# Mutating an antibody Fv against a Reichenbachiella cytochrome b5 domain

The starting design was an antibody Fv that the model could not seat reliably on its target, a cytochrome b5 domain-containing protein from Reichenbachiella sp. All structures and outcomes here came from computation, and none were measured in an experiment.

Target sequence: MKTAVYSRQQLALRNGQDREEIWVAYKGKIYDVTASRLWRKGQHYEHCAGQDLTEELKDAPHTEKVFNKFEVIGELDHSTS

Starting Fv: VH: QVQLVQSGAEVKKPGSSVKVSCKASGGTSSSNEISWVRQAPGQGLEWMGWIDSNYDIINYAQKFQGRVIITADESSNTAYMELNSLKSEDTAVYYCAKFFYTLITVGGDLESELQAIWGQGTMVTVSS VL: DIVLTQTPLSLPVSLGDQASISCRSSQSLLDSNGDTYLHWYLQKPGQSPKLLIYKVSNRKSGVPDRFSGSGSGTDFTLKISRVEAEDLGVYFCSQDDKNHRLTFGAGTKLELK

Predicted starting complex, target first:
Amino acid sequence: MKTAVYSRQQLALRNGQDREEIWVAYKGKIYDVTASRLWRKGQHYEHCAGQDLTEELKDAPHTEKVFNKFEVIGELDHSTS
Amino acid sequence: QVQLVQSGAEVKKPGSSVKVSCKASGGTSSSNEISWVRQAPGQGLEWMGWIDSNYDIINYAQKFQGRVIITADESSNTAYMELNSLKSEDTAVYYCAKFFYTLITVGGDLESELQAIWGQGTMVTVSS
Amino acid sequence: DIVLTQTPLSLPVSLGDQASISCRSSQSLLDSNGDTYLHWYLQKPGQSPKLLIYKVSNRKSGVPDRFSGSGSGTDFTLKISRVEAEDLGVYFCSQDDKNHRLTFGAGTKLELK
Repeated sequence: MKTAVYSRQQLALRNGQDREEIWVAYKGKIYDVTASRLWRKGQHYEHCAGQDLTEELKDAPHTEKVFNKFEVIGELDHSTS
Repeated sequence: QVQLVQSGAEVKKPGSSVKVSCKASGGTSSSNEISWVRQAPGQGLEWMGWIDSNYDIINYAQKFQGRVIITADESSNTAYMELNSLKSEDTAVYYCAKFFYTLITVGGDLESELQAIWGQGTMVTVSS
Repeated sequence: DIVLTQTPLSLPVSLGDQASISCRSSQSLLDSNGDTYLHWYLQKPGQSPKLLIYKVSNRKSGVPDRFSGSGSGTDFTLKISRVEAEDLGVYFCSQDDKNHRLTFGAGTKLELK
């Protein structure tokens, strides 16, 4: 049982525009937010999908709760890629 | 498949409050968004507000701001809509609804298809 | 909030007729992402609304191809090429705006002459 690991480049393609999938990374995990009506073509307010949003969301209230109901796709590769 | 089951019909007096429940069951939902929409007899649909517990966001239609309270209980997959200071014009069927996208294949390509799941409606009658 | 104005409010038809329903918005529904979040529902008596067309012209899976949606900007149309008895009811257009707020048209009642 092997957790999939994705590079930043692979994550970036799943932005709702290059591909229909809408993925967001947060604290090392990649979440599938494709079902969300709030992520219109990969955009939610000022945030774009296909990115690691850990720093952008670190001070937001209830940040851990934001992704609780979304499927975890895998982990983001921590190495420079 | 997701289903939304609402609480039963209610008869209320003016000045009182009503709290309608909406329980989500069946299927998998990757969004915890619930909207509330009402329909007075013989009239159109009127959006009241929505809640998305994933983002701790609650948004009310301006007409209902200050009178409506929308909440959710994640442990029971149940959303609630409470309408205060009831008047006879609040007599309506109250619906909960979920709107979300799924990926489907159309002609070999992936597309996002909108899903709209409505509860059965809850009749609220306000009369003296 | 965005206002949706439907015309006509009542549309009497015979079975087999073509039907055309208009929805006009108070402002453009074109999103900066290039999509338009204008949808069409059918509500039969005693039932909840059912989605027919999403984002202007996309038929939901299982919706017959006699239903078509078109339009852009502020002007949108739902057409039924050959009305069947199961198509009778009230049609609503709806939109969700960039702040994810919803509004609905007043409805068009498709009924037999």

HC and LC mark the binder's heavy and light chains, each numbered sequentially, and residues without either label belong to the target.

## CDR-H3 and the surrounding loops

Step 1 combined HC Glu111→Gln, LC Asn33→Glu and LC Asp96→Glu, at positions with no assignable contacts. From what the model said, the trio likely diminished binding. The placement stayed uncertain, so no contact could explain the decline. The starting design remained the running best.

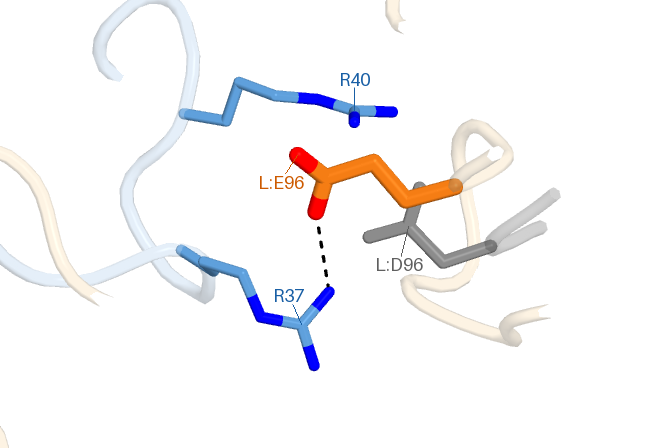
LC Asp96→Glu is shown with target Arg37 and Arg40, with the old side chain gray, the new one orange and target residues blue, as in all the close-ups. Only one of the repeated predictions is pictured each time, with dashes for its possible hydrogen bonds; some don't hold up in repeat predictions, and the text doesn't count them.

Step 2 revisited two of those positions with HC Glu111→Arg and LC Asn33→Asp. Relative to the running best, the pair seemed to disfavor the predicted complex. Reversing a charge in CDR-H3 and adding one in CDR-L1 produced no dependable pose, and both were dropped.

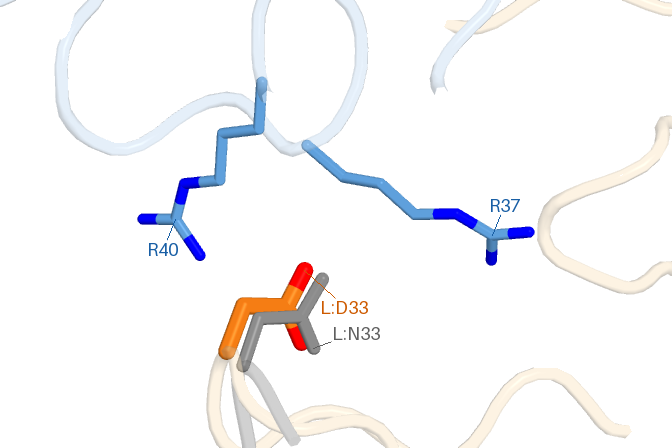
LC Asn33→Asp is shown with target Arg37 and Arg40, the old binder laid onto the new pose.

Step 3 tried HC Ile57→Glu, HC Glu111→Lys and HC Ser112→Val, again with no known partners. On this prediction, they would make binding weaker, and the pose stayed unresolved. Every replacement of HC Glu111 had now lost, though always alongside other mutations.

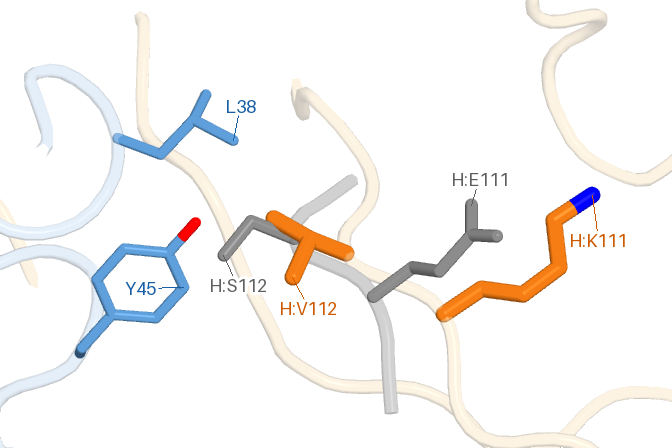
HC Ser112→Val and HC Glu111→Lys are shown with target Leu38 and Tyr45, the old binder laid onto the new pose.

Step 4 made HC Asp52→Glu, HC Ile57→Met and HC Ser112→Leu in the still unplaced starting design. With these, the modelled hold on the target tightened, and the variant became the running best.

A defined interface appeared. In CDR-H2, HC Glu52 lay against target Leu38 and HC Met57 against Tyr45, while HC Leu112 in CDR-H3 rested on Glu20. All three side chains were longer than their predecessors, so extra reach and nonpolar contact plausibly helped, although none could be credited individually.

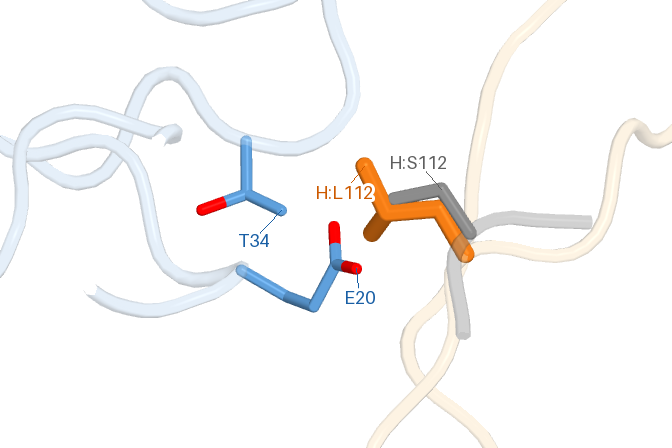
HC Ser112→Leu is shown with target Glu20 and Thr34.

## The target loop from Ala35 to Arg40

Step 5 introduced HC Phe100→Tyr, HC Leu110→Asp and LC Tyr37→Arg. HC Phe100 had grazed target Ala35, HC Leu110 had brushed Glu20 and Glu21, and LC Tyr37 had leaned on Arg40. Carrying these, the binder was severely impaired in predicted binding.

The pose was no longer reliable. Charge repulsion was a reasonable suspect, since the mutations put an aspartate where two target glutamates had been close and an arginine next to a target arginine. The step 4 design stayed.

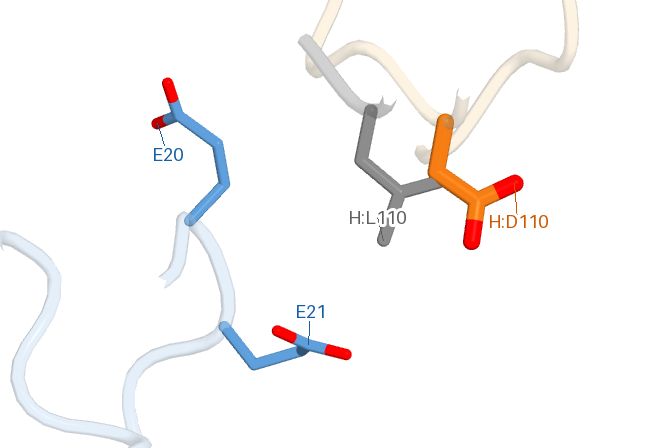
HC Leu110→Asp is shown with target Glu20 and Glu21, the variant laid onto the earlier design's pose.

Step 6 tested HC Asn32→Trp, HC Tyr55→Met and HC Tyr101→Met. HC Asn32 had contacted target Lys69, and HC Tyr55 had touched His44 and Val66. HC Tyr101 had lain against Ala35 and Arg37, with a main-chain hydrogen bond to the Ala35 backbone. With these in place, the binder appeared to fall far short of the running best in the model.

No clear placement survived. Methionine can make the same backbone bond, so any cost at HC 101 probably came from losing the tyrosine's shape. The other lost ring or the bulky new tryptophan could equally have mattered.

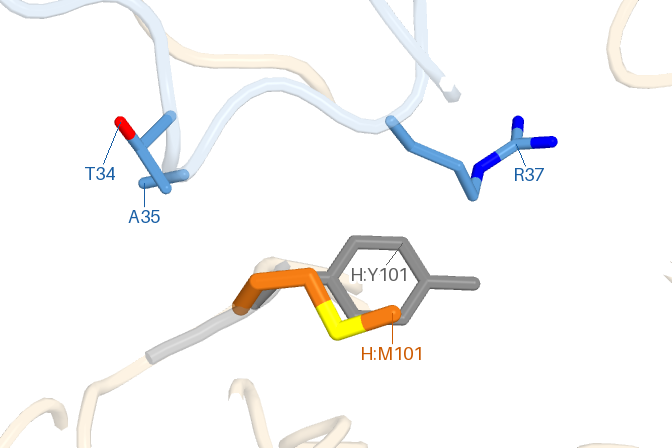
HC Tyr101→Met is shown with target Thr34, Ala35 and Arg37, the variant laid onto the earlier design's pose.

Step 7 brought HC Ser30→Asn, HC Met57→Lys and LC His100→Phe. HC Ser30 had only skimmed target Ala35 and Phe70, whereas HC Met57 had sat on Tyr45. LC His100 had nestled against Arg37, Leu38 and Arg40, its backbone hydrogen-bonded to Arg37. According to the model, the set likely diminished binding greatly.

The pose became uncertain. Lysine may have suited a nonpolar contact poorly, and phenylalanine may have been too large for the histidine's place.

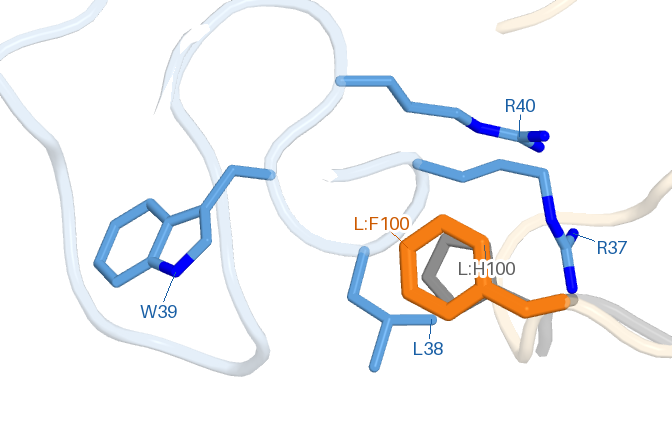
LC His100→Phe is shown with target Arg37, Leu38, Trp39 and Arg40, the variant laid onto the earlier design's pose.

Step 8 comprised HC Tyr101→His, HC Leu112→Asp and LC Asp96→Tyr. The HC residues had contacted target Ala35 and Arg37, and Glu20, respectively. LC Asp96 had formed salt bridges with Arg37 and Arg40, plus a hydrogen bond from its backbone to Arg40. Against the running best, the combination seemed to strongly disfavor the computed complex.

The model could not settle on a pose. Removing the acid from the arginine pair and placing one near Glu20 both looked electrostatically costly. The step 4 design still stood.

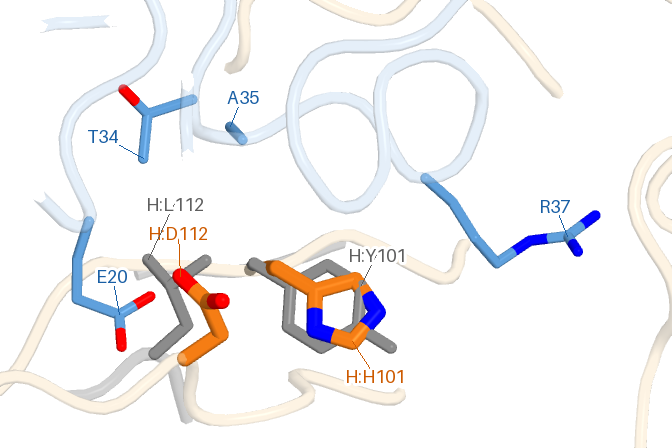
HC Tyr101→His and HC Leu112→Asp are shown with target Glu20, Thr34, Ala35 and Arg37, the variant laid onto the earlier design's pose.

## Target Asp32 and the histidine-bearing loops

Step 9 paired HC Ser53→Asp with HC Leu103→Lys. The serine's backbone had hydrogen-bonded to target Lys65, and the leucine had rested against Glu20 and Thr34. On this prediction, the pair would make binding stronger, and both were carried forward.

HC Lys103 kept the Thr34 contact and formed a salt bridge with Asp32, while HC Asp53 had no consistent partner. Elsewhere, HC Glu33 met Leu38, and HC Glu52 gained contact and a hydrogen bond with His44. Salt bridges from HC Asp56 to Lys65 and from LC Asp31 to Arg40 disappeared. Lysine was the likelier contributor, as its hydrocarbon stem could substitute for leucine while its tip reached an acid, but it was not tested alone.

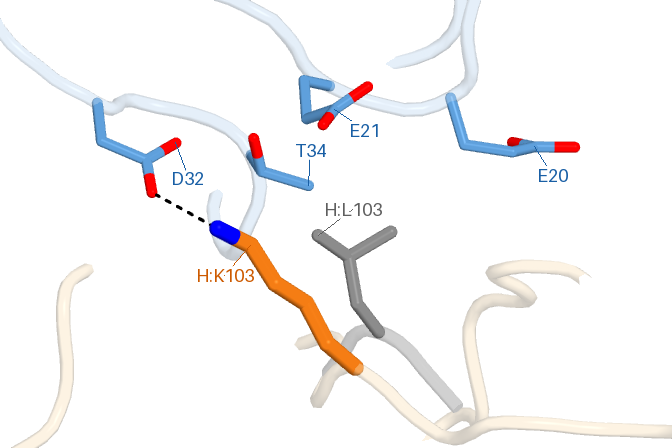
HC Leu103→Lys is shown with target Glu20, Glu21, Asp32 and Thr34.

Step 10 made HC Asp56→Trp and LC His100→Tyr. HC Asp56 had touched and hydrogen-bonded to target His62, and LC His100 had retained its contacts with Arg37, Leu38 and Arg40. With these mutations, the predicted hold loosened sharply, and neither was kept.

HC Trp56 lay among Trp39, His44, His47, Leu57, Val66 and Phe67. LC Tyr100 kept the histidine's neighbors and hydrogen-bonded to the backbones of Leu38 and Arg40, but lost the bond to Arg37. HC Asn54 lost its hydrogen bond to the Val66 backbone, and HC Tyr55 left His44 and Val66. Those losses may have outweighed the gains, though the contacts did not readily explain so large a drop.

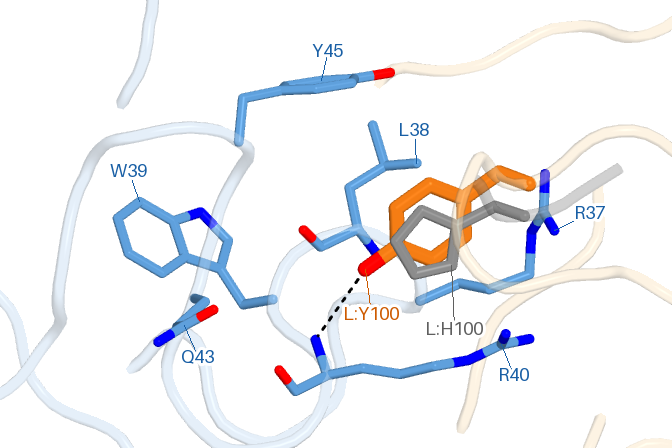
LC His100→Tyr is shown with target Arg37, Leu38, Trp39, Arg40, Gln43 and Tyr45.

Step 11 tried HC Glu52→Gly and LC Tyr37→Lys. The glutamate had contacted target Leu38 and hydrogen-bonded to His44, and the tyrosine had supported Arg40. Carrying both, the binder was greatly impaired in computed binding and could not be placed reliably.

Glycine left no side chain for either contact. Lysine at LC 37, like the earlier arginine, swapped a ring for a positive charge beside Arg40. Either could have accounted for the loss.

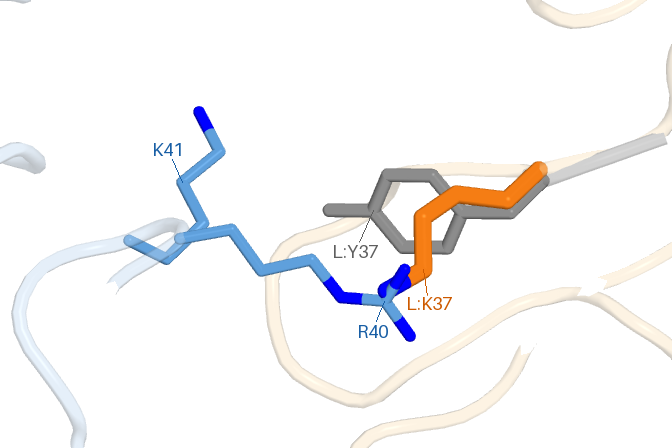
LC Tyr37→Lys is shown with target Arg40 and Lys41, the variant laid onto the earlier design's pose.

Step 12 combined HC Ser29→Pro, HC Lys103→His and LC Asn33→His. HC Ser29 had grazed target Lys69, HC Lys103 had engaged Asp32 and Thr34, and LC Asn33 had touched Lys41. With these in place, the binder appeared to underperform the running best in the model.

HC Pro29 still only brushed Lys69, and LC His33 kept Lys41 while adding Gln17. HC His103 lost the salt bridge and scarcely reached Thr34, and HC Leu110 came away from Glu20 and Glu21. Histidine is shorter than lysine and mostly neutral, which supported the inference that this site favored a long cation. The step 9 design stayed.

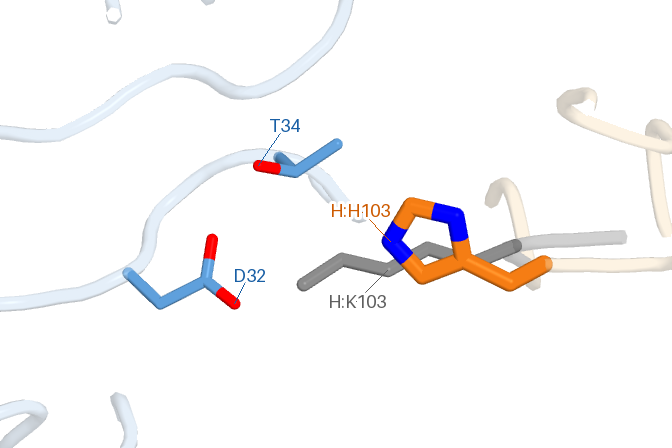
HC Lys103→His is shown with target Asp32 and Thr34.

## CDR-H2 and the contacts near target Arg37

Step 13 made HC Trp50→Leu, HC Asp56→Trp and LC Asp97→Ala. HC Trp50 had rested on target Leu38, HC Asp56 had bonded to His62, and the LC Asp97 backbone had hydrogen-bonded to Arg40. From what the model said, these likely enhanced binding, and the variant became the running best.

HC Leu50 kept the Leu38 contact, while LC Ala97 only skimmed Arg40. HC Trp56 settled among Trp39, His44, Tyr45, His47, Leu57, Val66 and Phe67, and HC Met57 extended to Leu38 and His44. HC Tyr55 again left His44 and Val66, and LC His100 let go of Arg40.

A large ring suited this aromatic, nonpolar pocket, yet the same tryptophan had been part of the loss in step 10. This time the smaller HC Leu50 may have let CDR-H2 fit better, or keeping LC His100 may have mattered. The comparison could not separate these explanations.

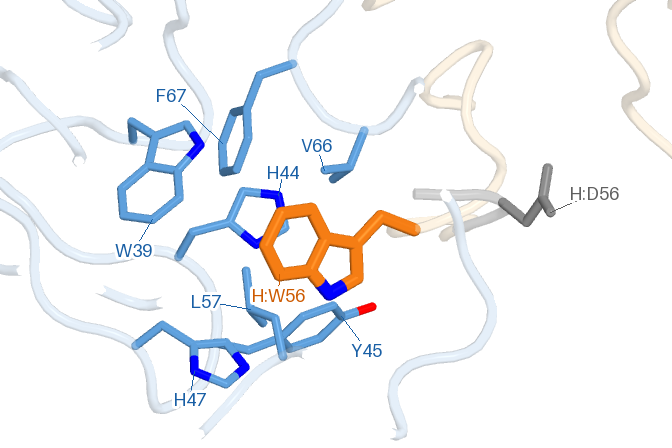
HC Asp56→Trp is shown with target Trp39, His44, Tyr45, His47, Leu57, Val66 and Phe67.

Step 14 introduced HC Ser30→Tyr, HC Phe99→Pro and LC Asp31→Tyr. All had made only glancing contacts: HC Ser30 with target Ala35, Ser36 and Phe70, HC Phe99 with Arg37, and LC Asp31 with Lys41. Relative to the running best, the set seemed to heavily disfavor the predicted complex.

The pose lost definition, which such light contacts did not explain. Proline may have distorted the base of CDR-H3, or the tyrosines may have crowded the interface. None was kept.

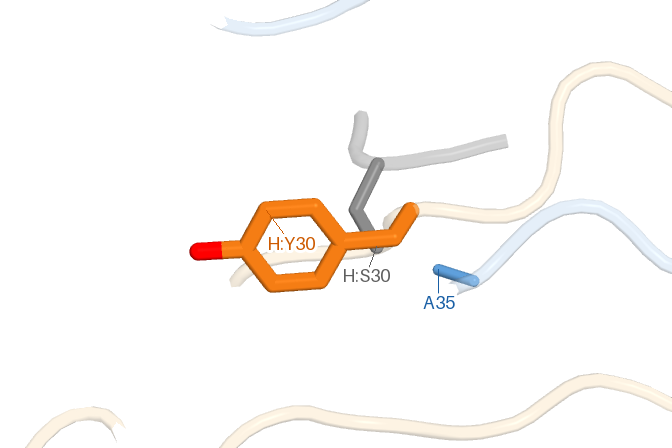
HC Ser30→Tyr is shown with target Ala35.

Step 15 paired HC Tyr101→Trp with LC Asp96→Tyr. HC Tyr101 had held target Ala35 and Arg37, and LC Asp96 had bridged Arg37 and Arg40. On this prediction, the pair would make binding much weaker, and no trustworthy pose remained.

As in step 8, both positions changed together, so their effects stayed entangled. Losing the salt bridges was a plausible cause, and tryptophan may also have fitted the tyrosine's place poorly.

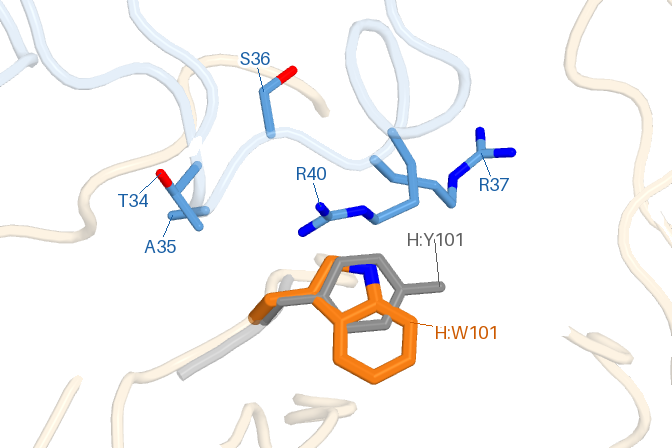
HC Tyr101→Trp is shown with target Thr34, Ala35, Ser36, Arg37 and Arg40, the variant laid onto the earlier design's pose.

## The interface as a whole

The step 13 design was the overall best, with a confidently modelled interface and far better predicted binding than the start. It carried HC Trp50→Leu, Asp52→Glu, Ser53→Asp, Asp56→Trp, Ile57→Met, Leu103→Lys and Ser112→Leu, plus LC Asp97→Ala.

Final Fv: VH: QVQLVQSGAEVKKPGSSVKVSCKASGGTSSSNEISWVRQAPGQGLEWMGLIEDNYWMINYAQKFQGRVIITADESSNTAYMELNSLKSEDTAVYYCAKFFYTKITVGGDLELELQAIWGQGTMVTVSS VL: DIVLTQTPLSLPVSLGDQASISCRSSQSLLDSNGDTYLHWYLQKPGQSPKLLIYKVSNRKSGVPDRFSGSGSGTDFTLKISRVEAEDLGVYFCSQDAKNHRLTFGAGTKLELK

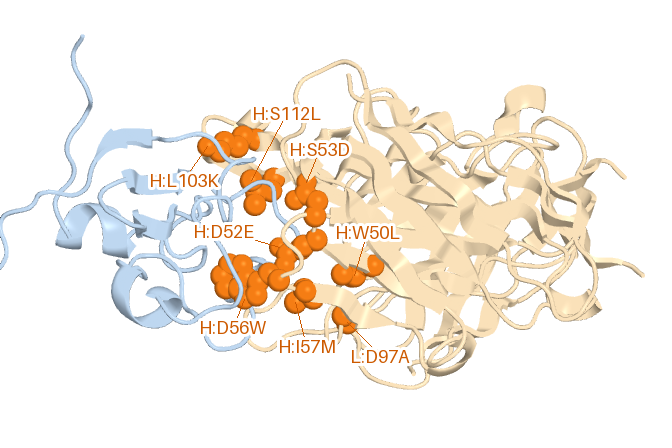
The whole final complex is shown with the target pale blue, the binder pale orange and side chains that differ from the start as orange spheres.

The predictions favored acids facing the target's basic residues: LC Asp96 at Arg37 and Arg40, HC Glu33 at Arg37, LC Asp35 at Lys41 and, in the final pose, HC Asp53 at Lys69. Target Asp32 was best met by a long cation, HC Lys103, with HC Leu110 and HC Leu112 making nonpolar contacts nearby at Glu20, Glu21 and Thr34.

Around target Leu38, His44 and Tyr45, the favored arrangement was nonpolar HC Leu50 and HC Met57, a hydrogen-bonding HC Glu52, and a large ring at HC 56 in the adjoining pocket, though that ring helped form a better design in only one of its two combinations. HC Tyr101, LC Tyr37 and LC His100 along the Ala35 to Arg40 loop were best left alone.

Because the mutations always came in groups, the cautions are inferences. The predictions argued against acids near target Glu20 and Glu21, cations at LC 37, larger rings at LC 100, and giving up the charge at LC 96 or HC 103.